# Fitting a minibinder to a charged, aromatic endonuclease surface

This site on an endonuclease from Alphaproteobacteria mixes two kinds of chemistry. Exposed tryptophans and aliphatic side chains offer a surface to bury, but they lie among arginines and glutamates that need either water or a polar partner. A helical minibinder of 63 residues has to accommodate both.

Target sequence: MAREYFVYILASQRNGTLYVGVTSDLSRRVWEHREGSSSGFTRKYGVTRLVCYESFQDIGDAIRREKVLKRWRRVWKLELIEAENPQWLDLYETLNC

Starting binder: HHHHYYGGYGEDDDNYQPTEEDVETNARAFRRLLRRGNASPATIRAYYRLLMRMIREYRRLLQ

Computed backbone of the complex, before any changes:
Amino acid sequence: MAREYFVYILASQRNGTLYVGVTSDLSRRVWEHREGSSSGFTRKYGVTRLVCYESFQDIGDAIRREKVLKRWRRVWKLELIEAENPQWLDLYETLNC
Amino acid sequence: HHHHYYGGYGEDDDNYQPTEEDVETNARAFRRLLRRGNASPATIRAYYRLLMRMIREYRRLLQ
Repeated sequence: MAREYFVYILASQRNGTLYVGVTSDLSRRVWEHREGSSSGFTRKYGVTRLVCYESFQDIGDAIRREKVLKRWRRVWKLELIEAENPQWLDLYETLNC
Repeated sequence: HHHHYYGGYGEDDDNYQPTEEDVETNARAFRRLLRRGNASPATIRAYYRLLMRMIREYRRLLQ
């Protein structure tokens, strides 16, 4: 039984406010942020664009990665986002295929 | 079953102090990227640069 876990970054816009999270259901979790049903912060500040995510098979690895990313300096997070998404495209639409 | 883990908002911390575990976690992220087999050279360089920066900060804290 293969399980996937995701560490993800939401942004309000290019170079905007960032939110780091971890989930076993990326599409549903991002949808919840976009609808404002799970976190007042992301809804209040419009932090809903999925700009980066990393997949894991082990939940312990995902949790550790999420904790590290939350503590990173902003510049490091920007570099991580831009490593594969230099245009800061909203990746949410690619999840719903 | 809901295995959802909720993270907080991701504002940076200018006082960030990397630990040995943080370095190891970043190294594993780089290895996972390589195992994907489809990362561009630019992406590989960016992840490597992030890893090396983390290592440098960790070493500075040990002095």

All structures and outcomes here come from computational prediction, and real binding may differ.

## Round 1: Y9M+G10Q+R32D

Y9M+G10Q+R32D is predicted to weaken binding, so the starting design remains the parent. The two loop positions are peripheral, with M9 and Q10 only grazing target T17 and L18. In helix 2, R32 rests against target F56, whereas the shorter aspartate hardly reaches it.

The pose shifts, separating binder N26 from target W72 and breaking the salt bridge from binder R36 to target E84. Removing a positive charge near target R65 apparently fails to compensate for these losses.

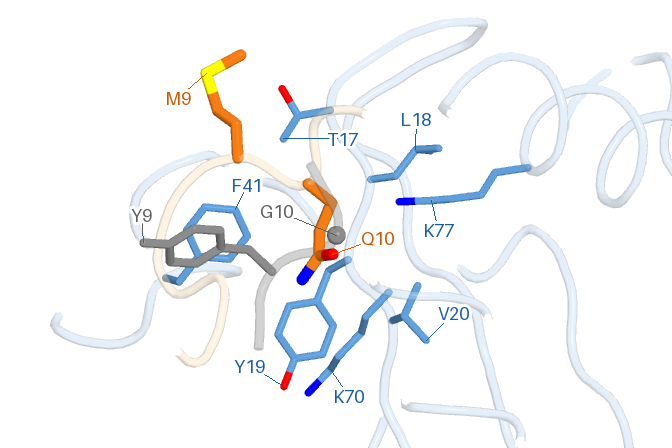
G10Q and Y9M near target T17, L18 and Y19, with old side chains in gray, new ones in orange and target residues in blue. These views use one predicted model apiece and draw its polar contacts as dashes; some don't hold up in repeat predictions, and the text doesn't count them.

## Round 2: E21Y+T25I+L50Y

Computed binding drops sharply with E21Y+T25I+L50Y, and the edits are discarded. In the parent, helix 2 residues E21 and T25 lie against target R64 and R65, while L50 in helix 3 nestles among target W72, W76 and L80.

The variant cannot be placed reliably, so its contacts are unknown. Losing polar groups beside the arginines or burying a tyrosine hydroxyl could each be costly.

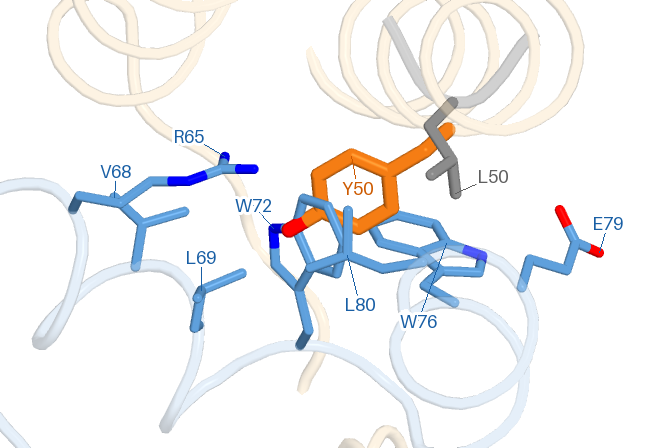
L50Y among target W72, W76, E79 and L80, with the variant superimposed on the parent's pose.

## Round 3: N26Q

N26Q is predicted to strengthen binding greatly, and this variant becomes the parent. One extra methylene lets the helix 2 residue keep its contact with target W72 while hydrogen bonding to target R65. Binder T25 switches from packing against that arginine to hydrogen bonding with it, and binder R32 gains a salt bridge to target E54.

The gain belongs to this single edit, although its mechanism is less certain. The new bonds may help, but so may removing asparagine's short polar side chain from beside the indole.

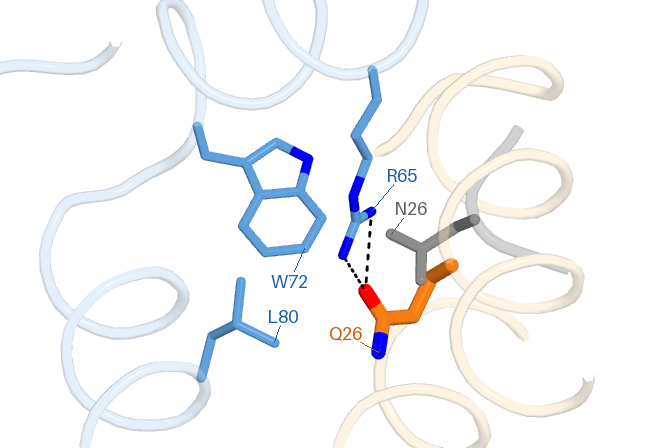
N26Q beside target R65, W72 and L80.

## Round 4: D22I+R28Y+E57Y

D22I+R28Y+E57Y gives a far poorer predicted binder and is not kept. Each edit removes a salt bridge: D22 and R28 in helix 2 pair with target R71 and D61, and E57 in helix 3 pairs with target R73. D22 also hydrogen bonds to target W72.

I22 instead lies against target V68 and W72, Y57 meets target R73 and W76, and Y28 only brushes target D61. The binder moves, and its Y16 loses contacts with target R71, W72 and R73. Added packing seems a poor substitute for these charge pairs as a group.

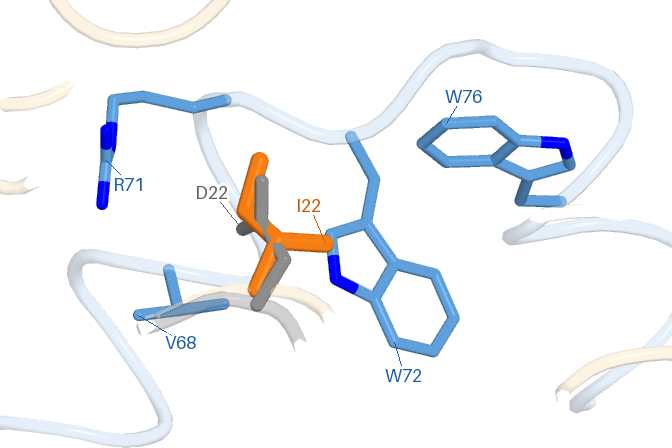
D22I with target V68, R71, W72 and W76.

## Round 5: Y9N+T25S+M52L

Computed binding goes up with Y9N+T25S+M52L, and all three edits carry forward. Loop residue Y9 has no stable partner in the parent, whereas N9 meets target Y19 and V20 and hydrogen bonds to the latter's backbone. S25 keeps the hydrogen bond to target R65, adds one through its own backbone, and rests against target V68 instead of R64.

Losing threonine's methyl may let helix 2 settle differently, but the loop could equally explain the gain. Position 52 in helix 3 stays off the interface.

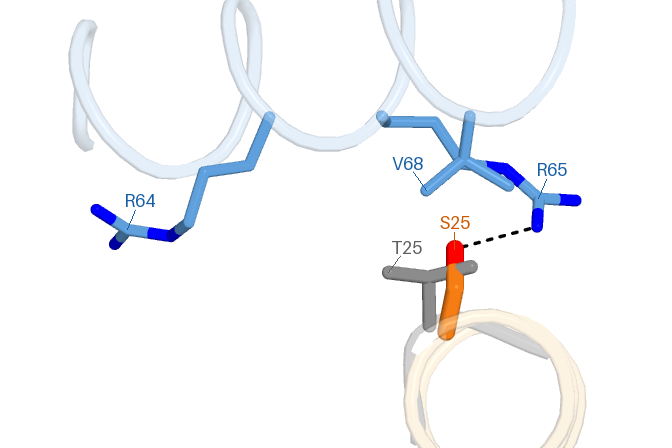
T25S beside target R64, R65 and V68.

## Round 6: Y16W+S25A+Y47F

Y16W+S25A+Y47F underperforms badly in silico, leaving the parent in place. Loop residue Y16 normally fits against target R71, W72 and W76, with its backbone bonded to target R73. S25 bonds to target R65, and Y47 in helix 3 covers target L80 and A83.

No dependable pose emerges for the variant. A larger ring may not fit at position 16, and alanine removes the serine hydroxyl, but the edits cannot be judged separately.

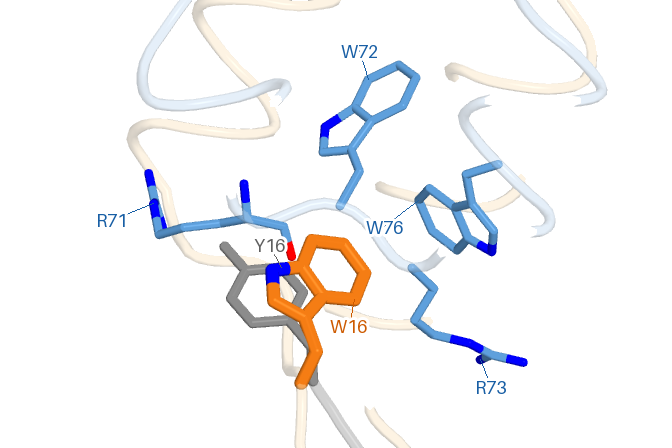
Y16W with target R71, W72, R73 and W76.

## Round 7: Q17M+E21Q+R36W

Q17M+E21Q+R36W is predicted to weaken binding substantially and is dropped. Loop position 17 loses a glancing contact with target R73, and position 21 leaves target V68. Further along helix 2, W36 meets target Q57 in place of arginine's salt bridge to target E84.

In the shifted pose, binder Q26 and R32 also lose target W72 and E54, respectively. The charges at positions 21 and 36 may help keep this helix aligned.

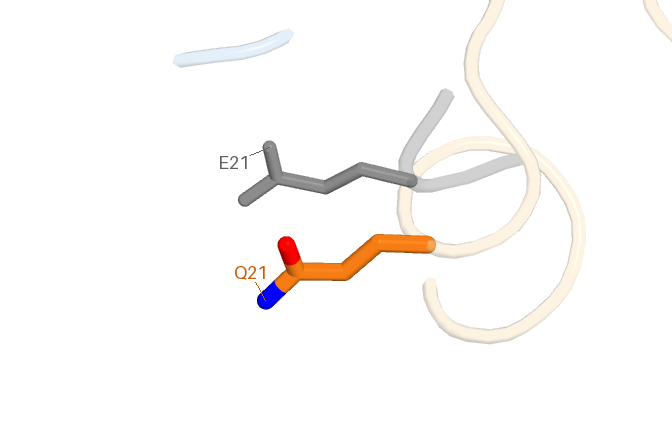
E21Q with the parent superimposed on the new pose and no target residue near enough to draw.

## Round 8: D12S+D13N+E21D

D12S+D13N+E21D leaves computed binding essentially unchanged, and the parent stays. In helix 1, position 12 has no lasting contact either way, while position 13 goes from skimming target R73 to skimming both W72 and R73. Shortening E21 loosens its contact with target V68 but preserves the charge. The two helix 1 carboxylates appear to contribute little in this pose.

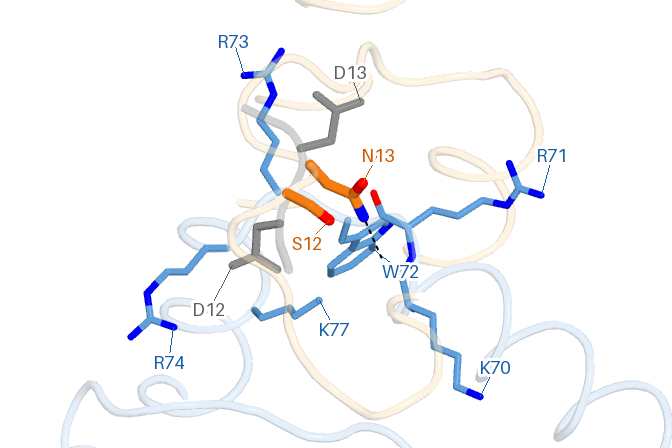
D13N and D12S near target W72, R73 and R74.

## Round 9: L33K+Y47D+L50W

L33K+Y47D+L50W performs about as well as the parent in silico and is not adopted. In helix 2, K33 exchanges leucine's faint contact with target E84 for packing against target F56. W50 retains target W72 and W76 and extends to E79 and L80.

D47, however, gives up target L80 and A83 and puts a negative charge near target E54. Gains and losses may cancel as the pose adjusts. Tryptophan's fit also argues against bulk alone as a problem for the earlier L50Y.

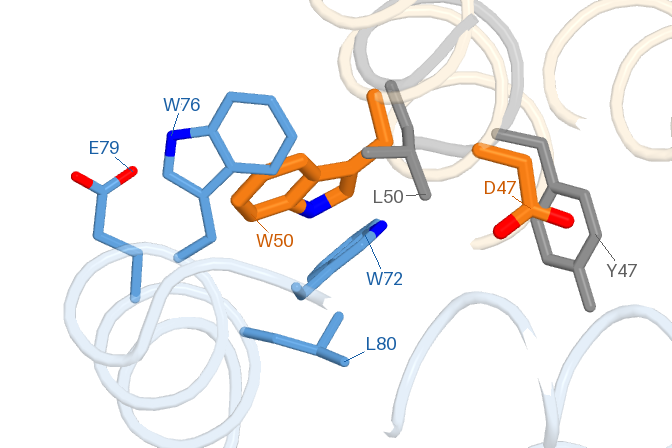
L50W and Y47D with target W72, W76, E79 and L80, the parent superimposed on the new pose.

## Round 10: N9Y+S25N+Q26L

Predicted binding holds level with N9Y+S25N+Q26L, so nothing carries forward. Position 9 leaves target Y19 and V20 for R74. N25 still hydrogen bonds to target R65 and touches V68, although the backbone bond disappears.

L26 keeps contact with target W72 but cannot make glutamine's bond to target R65. That suggests the bond is dispensable and a nonpolar side chain can serve beside the indole.

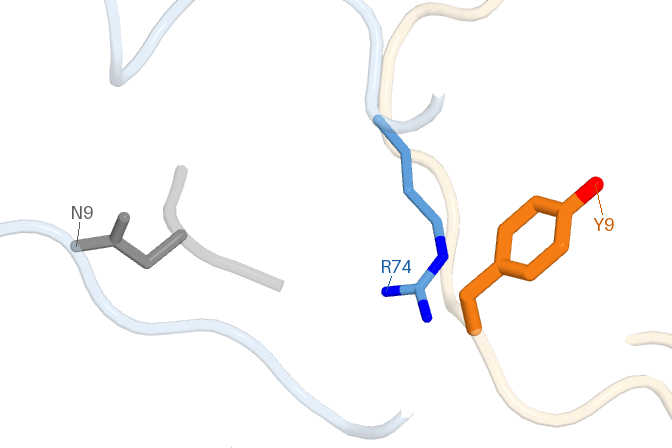
N9Y near target R74, with the parent superimposed on the new pose.

## Round 11: R32M+Y47L+M54L

R32M+Y47L+M54L is a comparable predicted binder, and the parent is retained. M32 only grazes target S55, giving up the salt bridge to target E54 and the packing against F56, but also relieving the like charge near target R65.

In helix 3, L47 still covers target L80 and A83, and L54 still meets target W72 and W76, despite a shift in pose. Both positions seem to accept more than one hydrophobic shape.

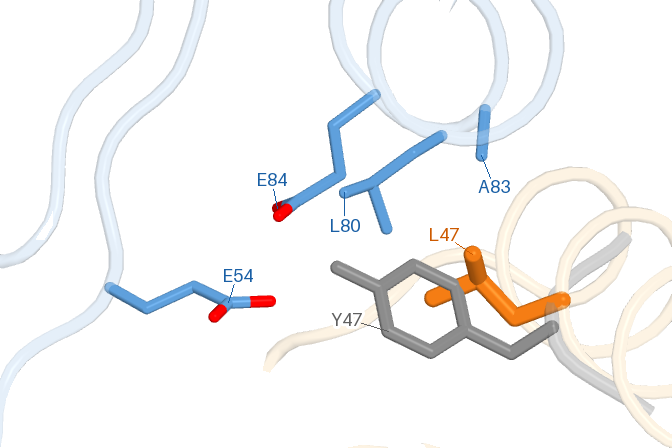
Y47L near target E54, L80, A83 and E84.

## Round 12: N9Y+S25D+Q26L

N9Y+S25D+Q26L makes no appreciable difference to computed binding and is set aside. D25 forms a salt bridge with target R65 while keeping V68. The pose moves, Y9 now meets target F41, and L26 stays against target W72.

Only position 25 differs from round 10, so a full charge there appears to offer little over a neutral amide, perhaps because desolvating it offsets the attraction.

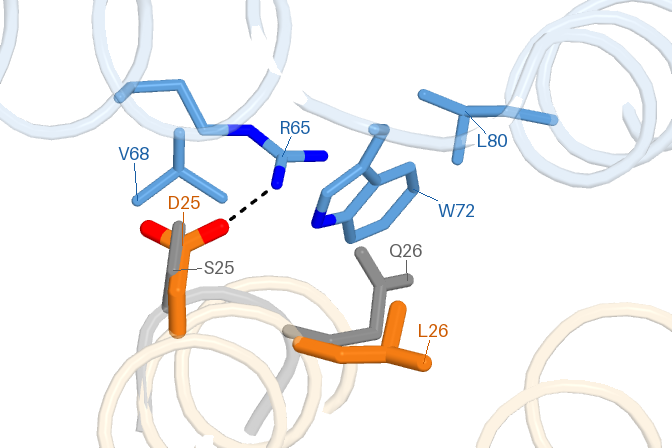
S25D and Q26L with target R65, V68, W72 and L80.

## Round 13: A39S

A39S is neutral in silico and is not retained. This residue lies in the loop between helices 2 and 3, where alanine has no persistent target contact. Serine just reaches target E84, and its hydroxyl probably remains mostly solvated.

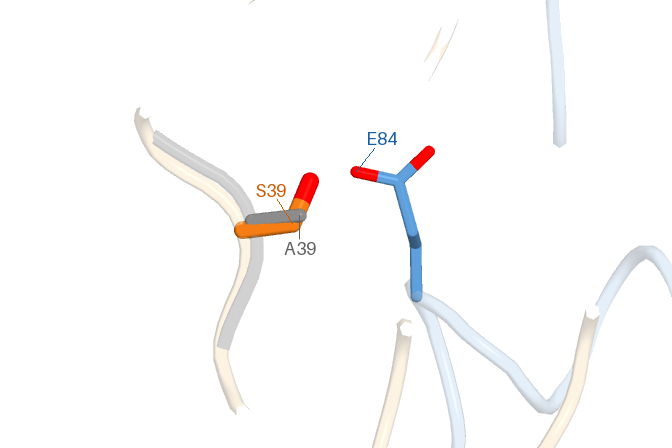
A39S near target E84.

## Round 14: Q26A+M54I+L61A

Q26A+M54I+L61A outperforms the parent in silico and replaces it. A26 loses the hydrogen bond to target R65 but still touches W72. I54 preserves methionine's contacts with target W72 and W76, while position 61, further along helix 3, remains outside the interface.

The pose shifts so that binder D22 packs against target W72, binder Y16 trades that tryptophan for target R73, and the backbone of binder D13 bonds to the same arginine. A small residue at 26 and a branched one at 54 may permit a better fit around the tryptophans, though no edit is tested alone.

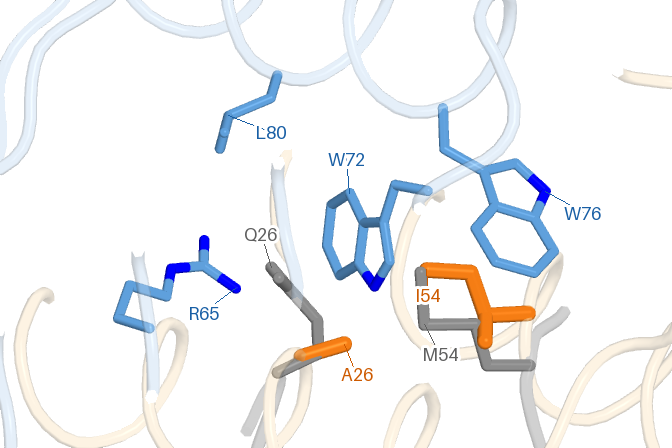
Q26A and M54I with target R65, W72, W76 and L80.

## Round 15: Y5E+Y47F+R53E

With Y5E+Y47F+R53E, computed binding stays about the same, and the parent stands. Loop position 5 has no regular partner before or after. F47 covers target L80 and A83 as tyrosine does, hinting that the other edits caused the loss in round 6.

In helix 3, E53 abandons arginine's contact with target V75 and salt bridge to E79, and merely brushes target W76. Binder D13 also loses contacts as the pose moves. The contacts do not explain why these losses cost so little.

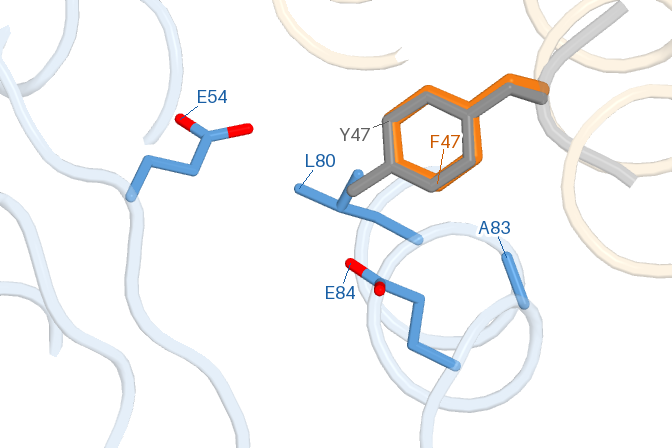
Y47F beside target E54, L80, A83 and E84.

## Round 16: G8K+D13W+A26W

G8K+D13W+A26W is a much poorer predicted binder and is rejected. In the parent, the loop backbone at G8 bonds to target R74, while D13 lies against target R73 and R74 and bonds to the backbone of R74 and V75. Neither replacement holds a stable contact.

W26 reaches target W72 and L80, but binder D22 loses its packing on the target tryptophans and binder S25 loses its backbone bond to target R65. The large indole may wedge helix 2 away while the other edits release the N-terminal region.

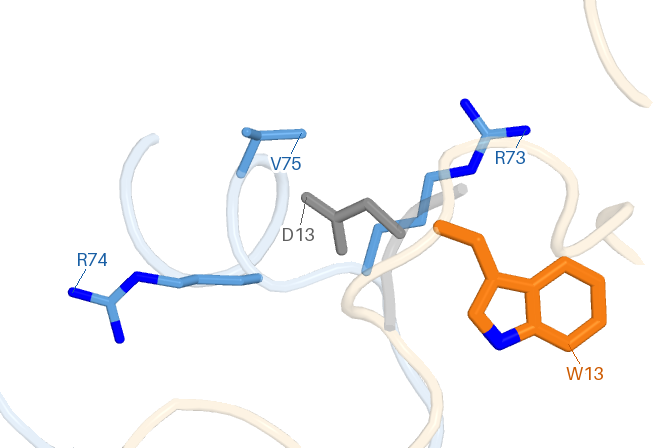
D13W near target R73, R74 and V75.

## What the predictions favor

The best design comes from round 14 and is a far better predicted binder than the start, from which it differs by Y9N+T25S+N26A+M52L+M54I+L61A.

Final binder: HHHHYYGGNGEDDDNYQPTEEDVESAARAFRRLLRRGNASPATIRAYYRLLLRIIREYRRALQ

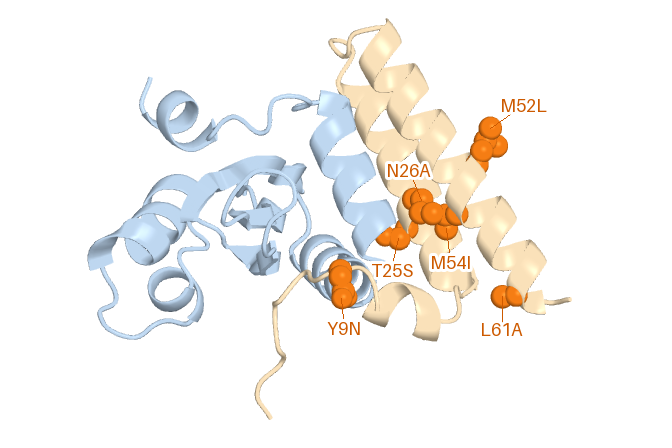
The final complex, with the target in pale blue, the binder in pale orange and side chains changed from the start as orange spheres.

The predictions favor hydrophobic cover for target W72, W76 and L80. Binder L50 and I54 supply it, flanked by Y16 and by tyrosine, phenylalanine or leucine at 47. Beside target W72, position 26 does much better with glutamine than asparagine, and accepts leucine or alanine in combination with other edits. Position 25 suits a small polar residue able to bond to target R65.

Around this core, the modelled interface pairs binder E21 and E57 with target R71 and R73, and binder R32 and R36 with target E54 and E84. Binder D22 bonds to target W72, while G7, G8 and D13 hold the target stretch from R73 to V75. Some charge pairs look negotiable, since variants lacking binder R32 or R53 can match their parents.

The warnings all come from combined edits. They argue against replacing several interfacial charged or polar residues with bulky hydrophobes, crowding positions 8, 13 and 26 together, and enlarging Y16 while removing the polar group at 25.